The target is a PIN domain-containing protein from Alcaligenaceae. The site spans several strands and the loops and helices beside them, mixing nonpolar side chains with serines and aspartates. The binder is an antibody Fv, with VH and VL each numbered sequentially.

Target sequence: MIYMLDTNAVSNAAMNRGKVRETMLGHSPSNIFVSNIVLAELMYGFAKKSRPTLQATAEALLSTMTVLDWDDSVSDVYPAFRVGIEAKGRSLSYMDMLIAAHAHSIGAILVSSDAGMHNALADNVVDWY

Starting design: VH: QVQLVQSGAEVAKPGTSVKLSCKASGYAFSQKFYQWVKQRPGQGLEWIGTILGNPAFIGYAQKFQGKATLTADKSSKTVYMHLSSLASEDSAVYYCARLVYNAPDDEEYWGQGTSVTVSS VL: DIVMTQSHLSMSTSLGDPVSITCKASQDVEEDLAWYQQKPGQSPRRLIYSASNRDIGVPDRFTGSGAGTDFTFTISSVQAEDLAVYYCQQEDVRLSTFGGGTKLEIK

Folding the sequences together gives this model.
Amino acid sequence: MIYMLDTNAVSNAAMNRGKVRETMLGHSPSNIFVSNIVLAELMYGFAKKSRPTLQATAEALLSTMTVLDWDDSVSDVYPAFRVGIEAKGRSLSYMDMLIAAHAHSIGAILVSSDAGMHNALADNVVDWY
Amino acid sequence: QVQLVQSGAEVAKPGTSVKLSCKASGYAFSQKFYQWVKQRPGQGLEWIGTILGNPAFIGYAQKFQGKATLTADKSSKTVYMHLSSLASEDSAVYYCARLVYNAPDDEEYWGQGTSVTVSS
Amino acid sequence: DIVMTQSHLSMSTSLGDPVSITCKASQDVEEDLAWYQQKPGQSPRRLIYSASNRDIGVPDRFTGSGAGTDFTFTISSVQAEDLAVYYCQQEDVRLSTFGGGTKLEIK
């Protein structure tokens, strides 16, 4: 299995909340991915409120993973993916939709504790909390 | 329908190089993982390496570092493997495959294989 | 590199009988293991991914189990079309390895 973490999953791993860090460290780091959208959200949070110890921990965890750019190859699959979610009567925020589409584009299971993600993605999402 | 079509058989002299191709058709090429696998006559499968089709990610087996180079061209939906410094042990069938790791709605596809014969 | 060991180079069975093929990893690979079938003159076909999940169109008689270092592939009732070489593969996208293969033969 390959996995893509959402923003809250990375934050929870960095804060050692739930079982997220334990579960993440139990997998090969080669099989763990993060969207550069998630990286942008994390760095925005640290710019908004200084937490230097937490930021250092998050950066150390991120250095073990592969950060992938959301590029035109995700754009190629995004329209059909979004239409499919919306046809089920589901909605995600624009940022959550971009992250979910990125996970879908590489065939990764999204790691998220968000109920909206679980409702939208069904078997293609897991909660490590 | 997704298909992977590999380039034709190669006959090469020792010390030369060859570039094999693997063309995807039918499905979007982008951010899919492709592996290359070697099989000598009468022997088992050997993993060479894996590339993301937008070559943001590449991994090689240690045995093939310096021997094999993987590249990808999104516009032609083709992945390539360059084999350098050919020797008799490089005579094999080489397969490419599009990998799917968690795919209730997608399938893993294999090319037909390309035979490489290194002879003096 | 992780070494994947299939202890039997070949196994003999009778049609309709169950058979199990084993694969041992040199270190913990969790559930990141695939099983492949290769018939003579054909490309490999993945049957099982993530240790226990059947791929699309794979019959129910094919099952996989295990985690960590010890994995088992089982055919519950061998059919004539199941005669092939079976490989395990460790599913690390940056550094993968195949087992040596186990040839399934009819007695």

All structures and effects on binding here are computed estimates, and none has been measured. Each mutant is compared with its parent, the best design up to that point.

## Mutant 1

Plainly put, does VH F33L help or harm binding?

Prediction: It harms binding. In CDR-H1, VH F33 rests against target I2 and F33, a nonpolar patch on the strands. With leucine, the binder cannot be placed reliably, suggesting that the patch needs the broader aromatic ring. The parent stays.

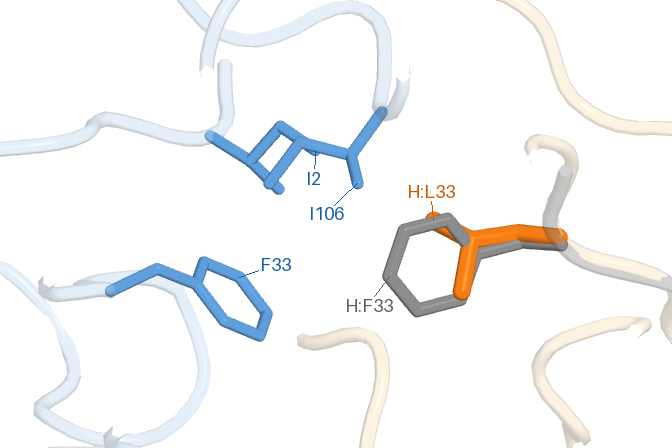
VH F33L beside target I2, F33 and I106, with the old side chain gray, the new one orange and target residues blue. Here and below, any dashes link polar atoms that lie close in one sampled model; some don't hold up in repeat predictions, and the text doesn't count them.

## Mutant 2

Would VH L52Y be a step backward?

Prediction: Yes, binding worsens. This CDR-H2 leucine makes a hydrophobic contact with target L68. The mutant has no dependable pose, perhaps because tyrosine is too bulky or polar for that spot. Leucine is kept.

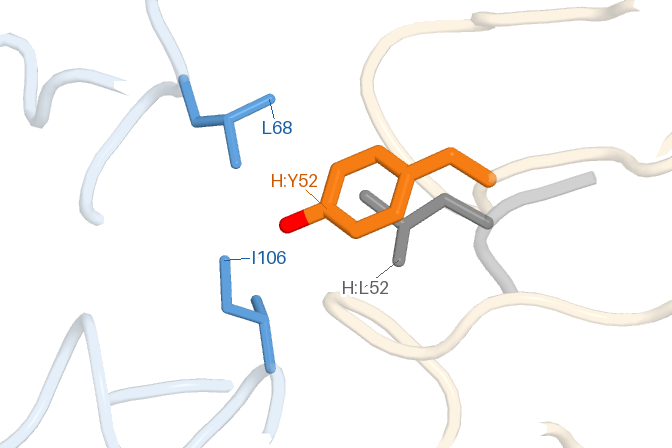
VH L52Y with target L68 and I106.

## Mutant 3

What happens to affinity with VH N54Y/VL S50L?

Prediction: Affinity falls. VH N54 in CDR-H2 hydrogen-bonds to target D71, while VL S50 in CDR-L2 only grazes target M1. Both replacements are larger and less polar, and the resulting complex is uncertain. Either could be responsible, and neither is carried forward.

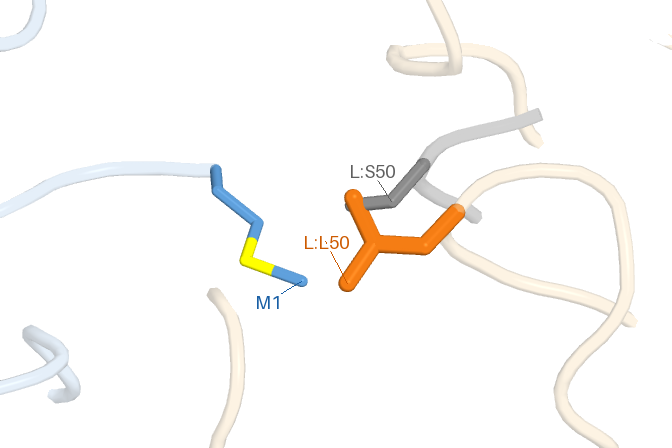
VL S50L near target M1.

## Mutant 4

True or false: would VL D92H favor binding relative to the parent?

Prediction: False; it would disfavor binding. From CDR-L3, the aspartate hydrogen-bonds to target S28 and S30 in a loop. Histidine yields no trustworthy pose. A compact carboxylate probably suits these serines better than a ring does, and aspartate stays.

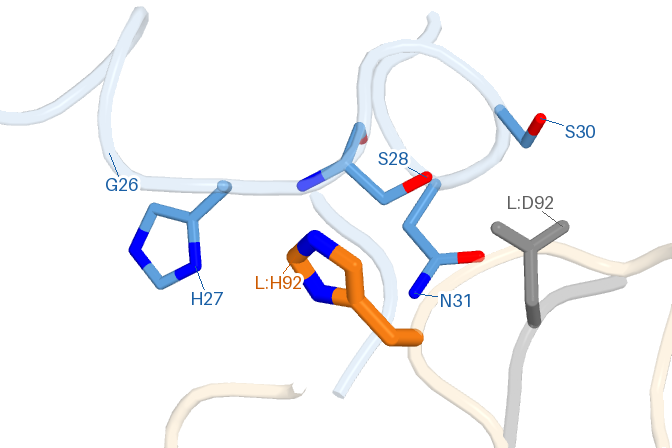
VL D92H, overlaid on the parent's pose, with target H27, S28, S30 and N31.

## Mutant 5

Does VH Q31S help binding or harm it?

Prediction: It does harm. The CDR-H1 glutamine hydrogen-bonds to target D71, S73, H102 and the D69 backbone, and lies against target I106. Serine leaves the binding geometry unresolved. It is probably too short to span that network and offers little nonpolar surface in exchange, so the parent stands.

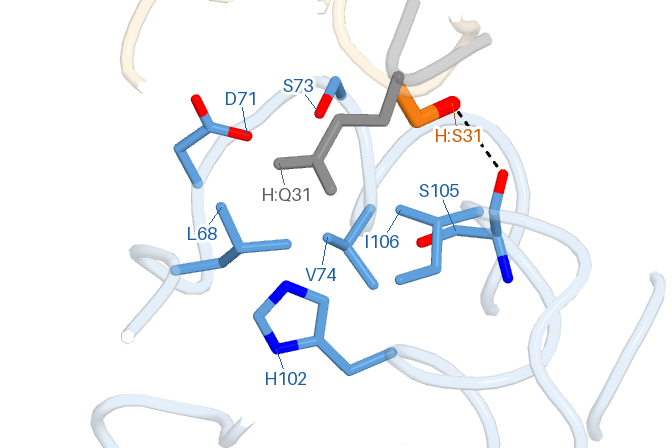
VH Q31S among target D71, S73, H102, S105 and I106.

## Mutant 6

Would VL D32S/S50G set the binder back?

Prediction: Yes, binding weakens. VL D32 in CDR-L1 hydrogen-bonds to target N31 and the M1 backbone, whereas VL S50 hardly reaches target M1. No convincing pose emerges with both shortened. The aspartate seems the costlier loss, though it is not tested alone. Both mutations are dropped.

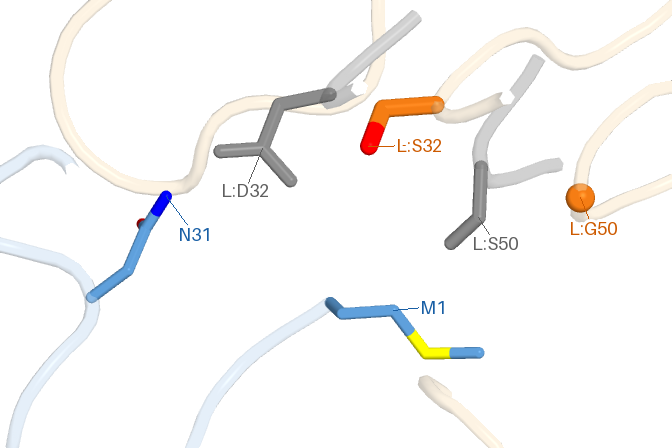
VL D32S/S50G with target M1 and N31.

## Mutant 7

How does affinity respond to VH Q31V?

Prediction: Affinity rises. Valine gives up glutamine's hydrogen bonds and nestles against target S73, S105 and I106. Its neighbors gain hydrogen bonds: the VH A28 backbone to target D76, and VH S30 to target D71 and, through its own backbone, target S73. Farther away, VH N102 leaves target I109, and VL E30 and D92 lose bonds to target H27 and S28, respectively.

Since serine fares poorly here, shortening alone is unlikely to explain the gain. A compact nonpolar group seems to fit this helical surface. This mutant becomes the parent.

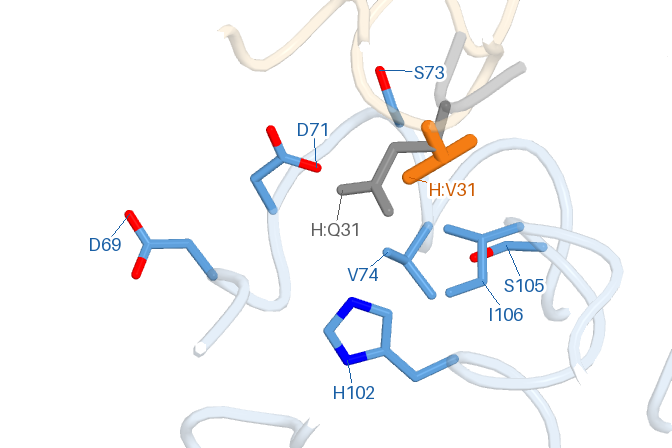
VH Q31V among target D71, S73, H102, S105 and I106.

## Mutant 8

True or false: does VL V93L favor binding?

Prediction: True, by a large margin. In the parent, this CDR-L3 valine touches target I2. Leucine keeps that contact, extends to target N31 and F33, and forms a backbone hydrogen bond to target N31. The extra carbon plausibly fills out the nonpolar patch.

Elsewhere, VH F57 gains contact with target T66 and VL E30 with target H27, while the VH A28 bond disappears. VL L93 is carried forward.

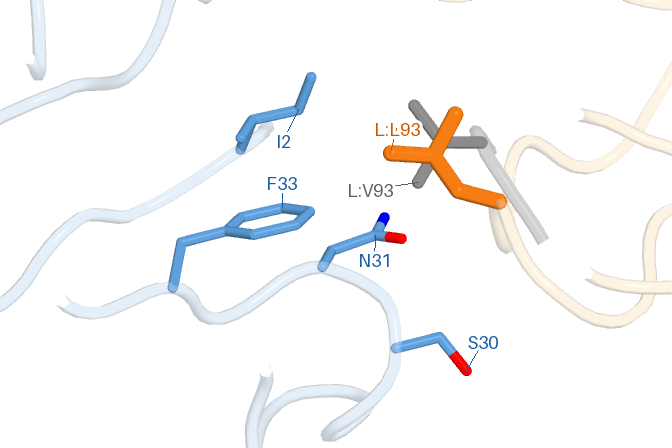
VL V93L with target I2, S30, N31 and F33.

## Mutant 9

Is VH F29M/VL R94E a help or a harm to binding?

Prediction: A severe harm. VH F29 in CDR-H1 only brushes target S73. VL R94 in CDR-L3 lies against target S30 and hydrogen-bonds to target T66. The mutant cannot be positioned with confidence. Glutamate may fail to replace arginine's long hydrogen-bond donor, or methionine may unsettle CDR-H1. The parent is retained.

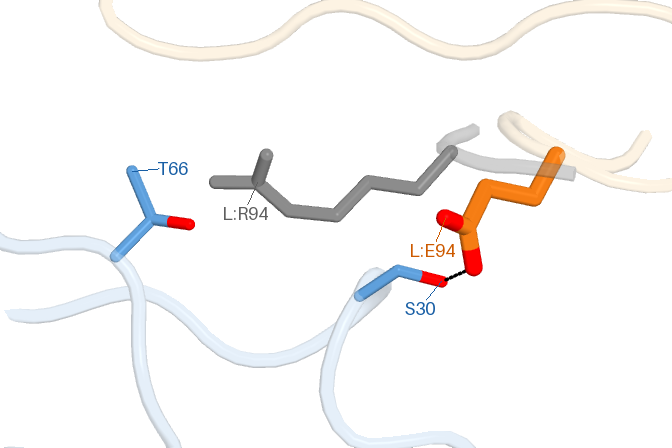
VL R94E with target S30 and T66.

## Mutant 10

Is VH S30P a step backward?

Prediction: Yes, binding worsens greatly. The CDR-H1 serine hydrogen-bonds to target D71 and S73, whereas proline holds no stable contact. The surroundings shift too: VH V31 loses target I106, VH L52 picks it up, VH K32 bonds to the target H104 backbone, and VH K74 meets target S73. Proline's rigid ring and missing amide hydrogen may alter how the loop sits. Serine stays.

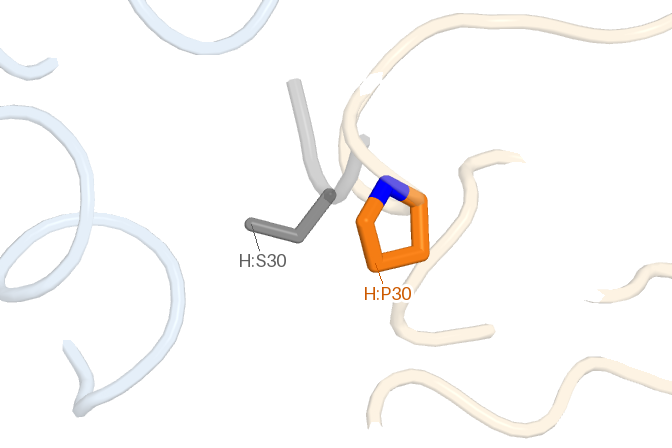
VH S30P, with the parent overlaid on the mutant's pose.

## Mutant 11

What becomes of affinity with VH N102F/VL L93V?

Prediction: Affinity falls sharply. VH N102 in CDR-H3 hydrogen-bonds to target N124 in this parent, which a phenylalanine side chain cannot do. The VL mutation removes the leucine that reaches target I2, N31 and F33. No reliable pose results. Undoing that earlier gain could explain much of the drop, so phenylalanine's own effect is unknown. Neither is kept.

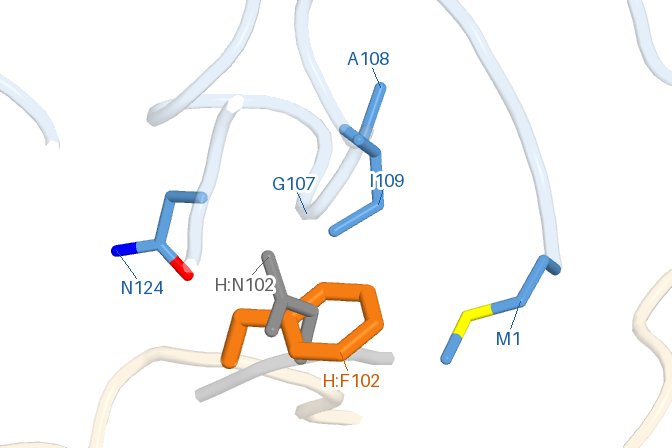
VH N102F with target M1, G107, I109 and N124.

## Mutant 12

True or false: would VH S30K/VL D92N improve on the parent?

Prediction: False; binding would weaken. Lysine trades serine's hydrogen bonds for salt bridges to target D71 and D72 and contact with target S73. Asparagine preserves the bonds to target S28 and S30, and VL S50 gains one to the target M1 backbone. These seemingly favorable contacts do not explain the decline. The pair is discarded.

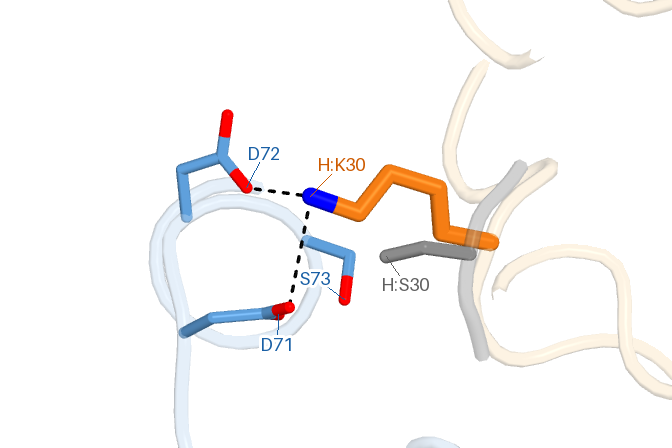
VH S30K with target D71, D72 and S73.

## Mutant 13

Does VH Y27V/S30L/F33S/F57M help or harm?

Prediction: It harms binding greatly. In the parent's CDR-H1, VH Y27 leans on target D76, VH S30 bonds to target D71 and S73, and VH F33 covers target I2 and F33. VH F57 in CDR-H2 meets target F33 and T66. The mutant has no well-defined pose. Removing so much aromatic surface is a likely cause, but no single mutation can be blamed. The parent stays.

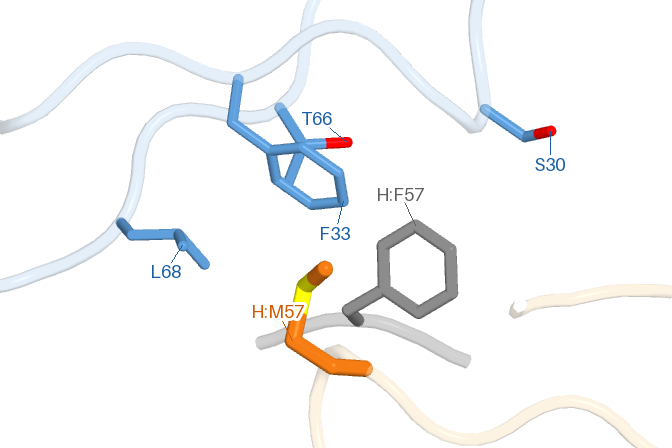
VH F57M with target S30, F33, T66 and L68.

## Mutant 14

Would VH A56Q/VL E30L move the binder backward?

Prediction: No, it is a step forward. VH A56 in CDR-H2 has no lasting contact, but the longer glutamine reaches target L68 and D69, hydrogen-bonding to the latter's side chain and backbone. In CDR-L1, VL L30 still rests on target H27, without glutamate's hydrogen bond.

The VH S30 bond to target D71 is lost, as is packing of VH Y101 against target I2 and VL L93 against target N31. Glutamine's reach may outweigh these losses, although the mutations are not tested separately. Both enter the parent.

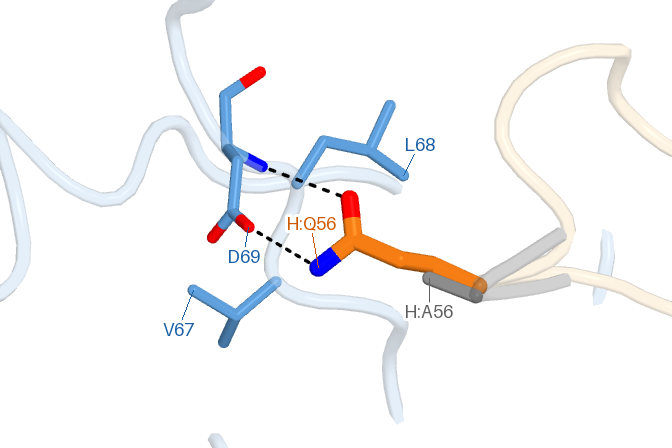
VH A56Q with target V67, L68 and D69.

## Mutant 15

What happens to affinity when VL L93F is introduced?

Prediction: Affinity falls. Phenylalanine retains the contact with target I2 and the backbone hydrogen bond to target N31, but loses target F33. Taken with the valine result, this suggests that shape matters here: valine seems too short, and a flat ring too large or rigid. Leucine remains.

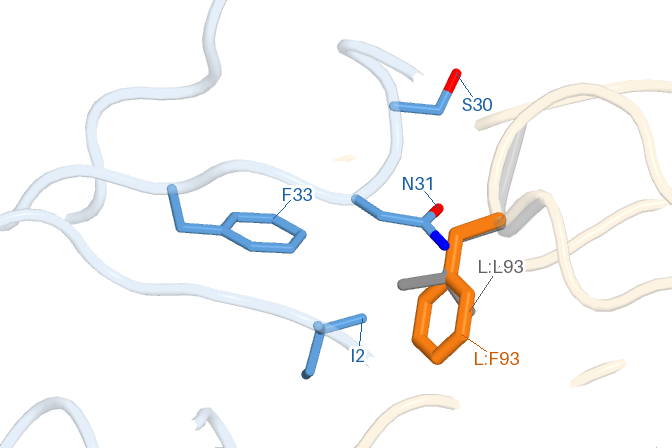
VL L93F with target I2, S30, N31 and F33.

## Mutant 16

True or false: would VH S30G/P55E/V100S/Y101F favor binding?

Prediction: True. In CDR-H3, VH Y101 only skims target I2 and G107, whereas phenylalanine, lacking the hydroxyl, settles against target I2. VH G30 gives up serine's hydrogen bonds to target S73 and scarcely touches it. VH positions 55 in CDR-H2 and 100 in CDR-H3 make no persistent contact before or after.

VH Q56 loses target L68 and its bond to the target D69 side chain, and VL S50 loses target M1. Better nonpolar packing or altered loop flexibility could account for the gain, but no mutation is isolated. All four are kept.

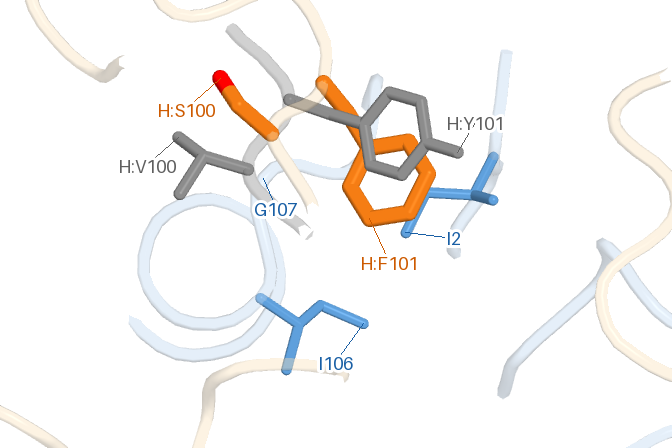
VH V100S/Y101F with target I2, I106 and G107.

## Which design comes out best?

Mutant 16 is the best overall and is predicted to bind far better than the starting design, with a confidently modelled interface. It carries VH S30G/Q31V/P55E/A56Q/V100S/Y101F and VL E30L/V93L.

Final design: VH: QVQLVQSGAEVAKPGTSVKLSCKASGYAFGVKFYQWVKQRPGQGLEWIGTILGNEQFIGYAQKFQGKATLTADKSSKTVYMHLSSLASEDSAVYYCARLSFNAPDDEEYWGQGTSVTVSS VL: DIVMTQSHLSMSTSLGDPVSITCKASQDVLEDLAWYQQKPGQSPRRLIYSASNRDIGVPDRFTGSGAGTDFTFTISSVQAEDLAVYYCQQEDLRLSTFGGGTKLEIK

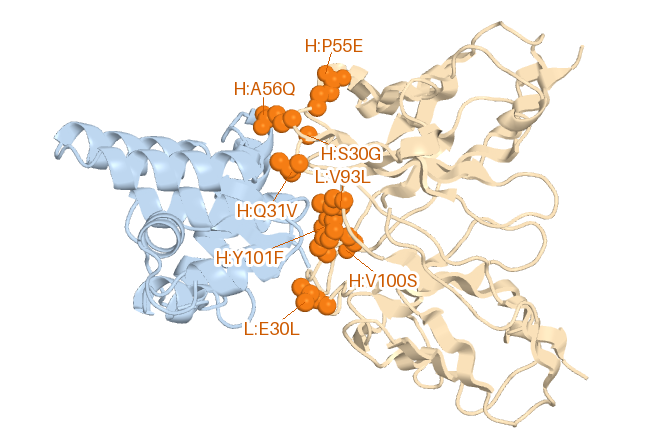
The whole final complex, with the target pale blue, the binder pale orange and side chains that differ from the start as orange spheres.

## What does this target want from a binder?

The predictions favor well-fitted nonpolar cover over target I2, F33 and L68, supplied by VL L93 and VH F33, L52, F57 and F101. The clearest gains come from leucine at VL 93 and from valine at VH 31, which faces target S73, S105 and I106.

Around that core, the favored design keeps polar partners: VL D32 for the target M1 backbone, VL D92 for target S28 and S30, VL R94 for target T66, and the CDR-L3 backbone for target N31. Along the target's acidic stretch, VH Q56 meets target D69, framework VH K74 pairs with target D71 and D72, and VH Y27 lies on target D76. Most of these are not tested individually.

The predictions argue against shrinking VH F33, putting aromatic rings at VH 52 or VL 93, and placing serine at VH 31, histidine at VL 92 or proline at VH 30, where the better designs have serine or glycine. They favor side chains matched in size and shape to the surface, and extra salt bridges do not guarantee better predicted binding.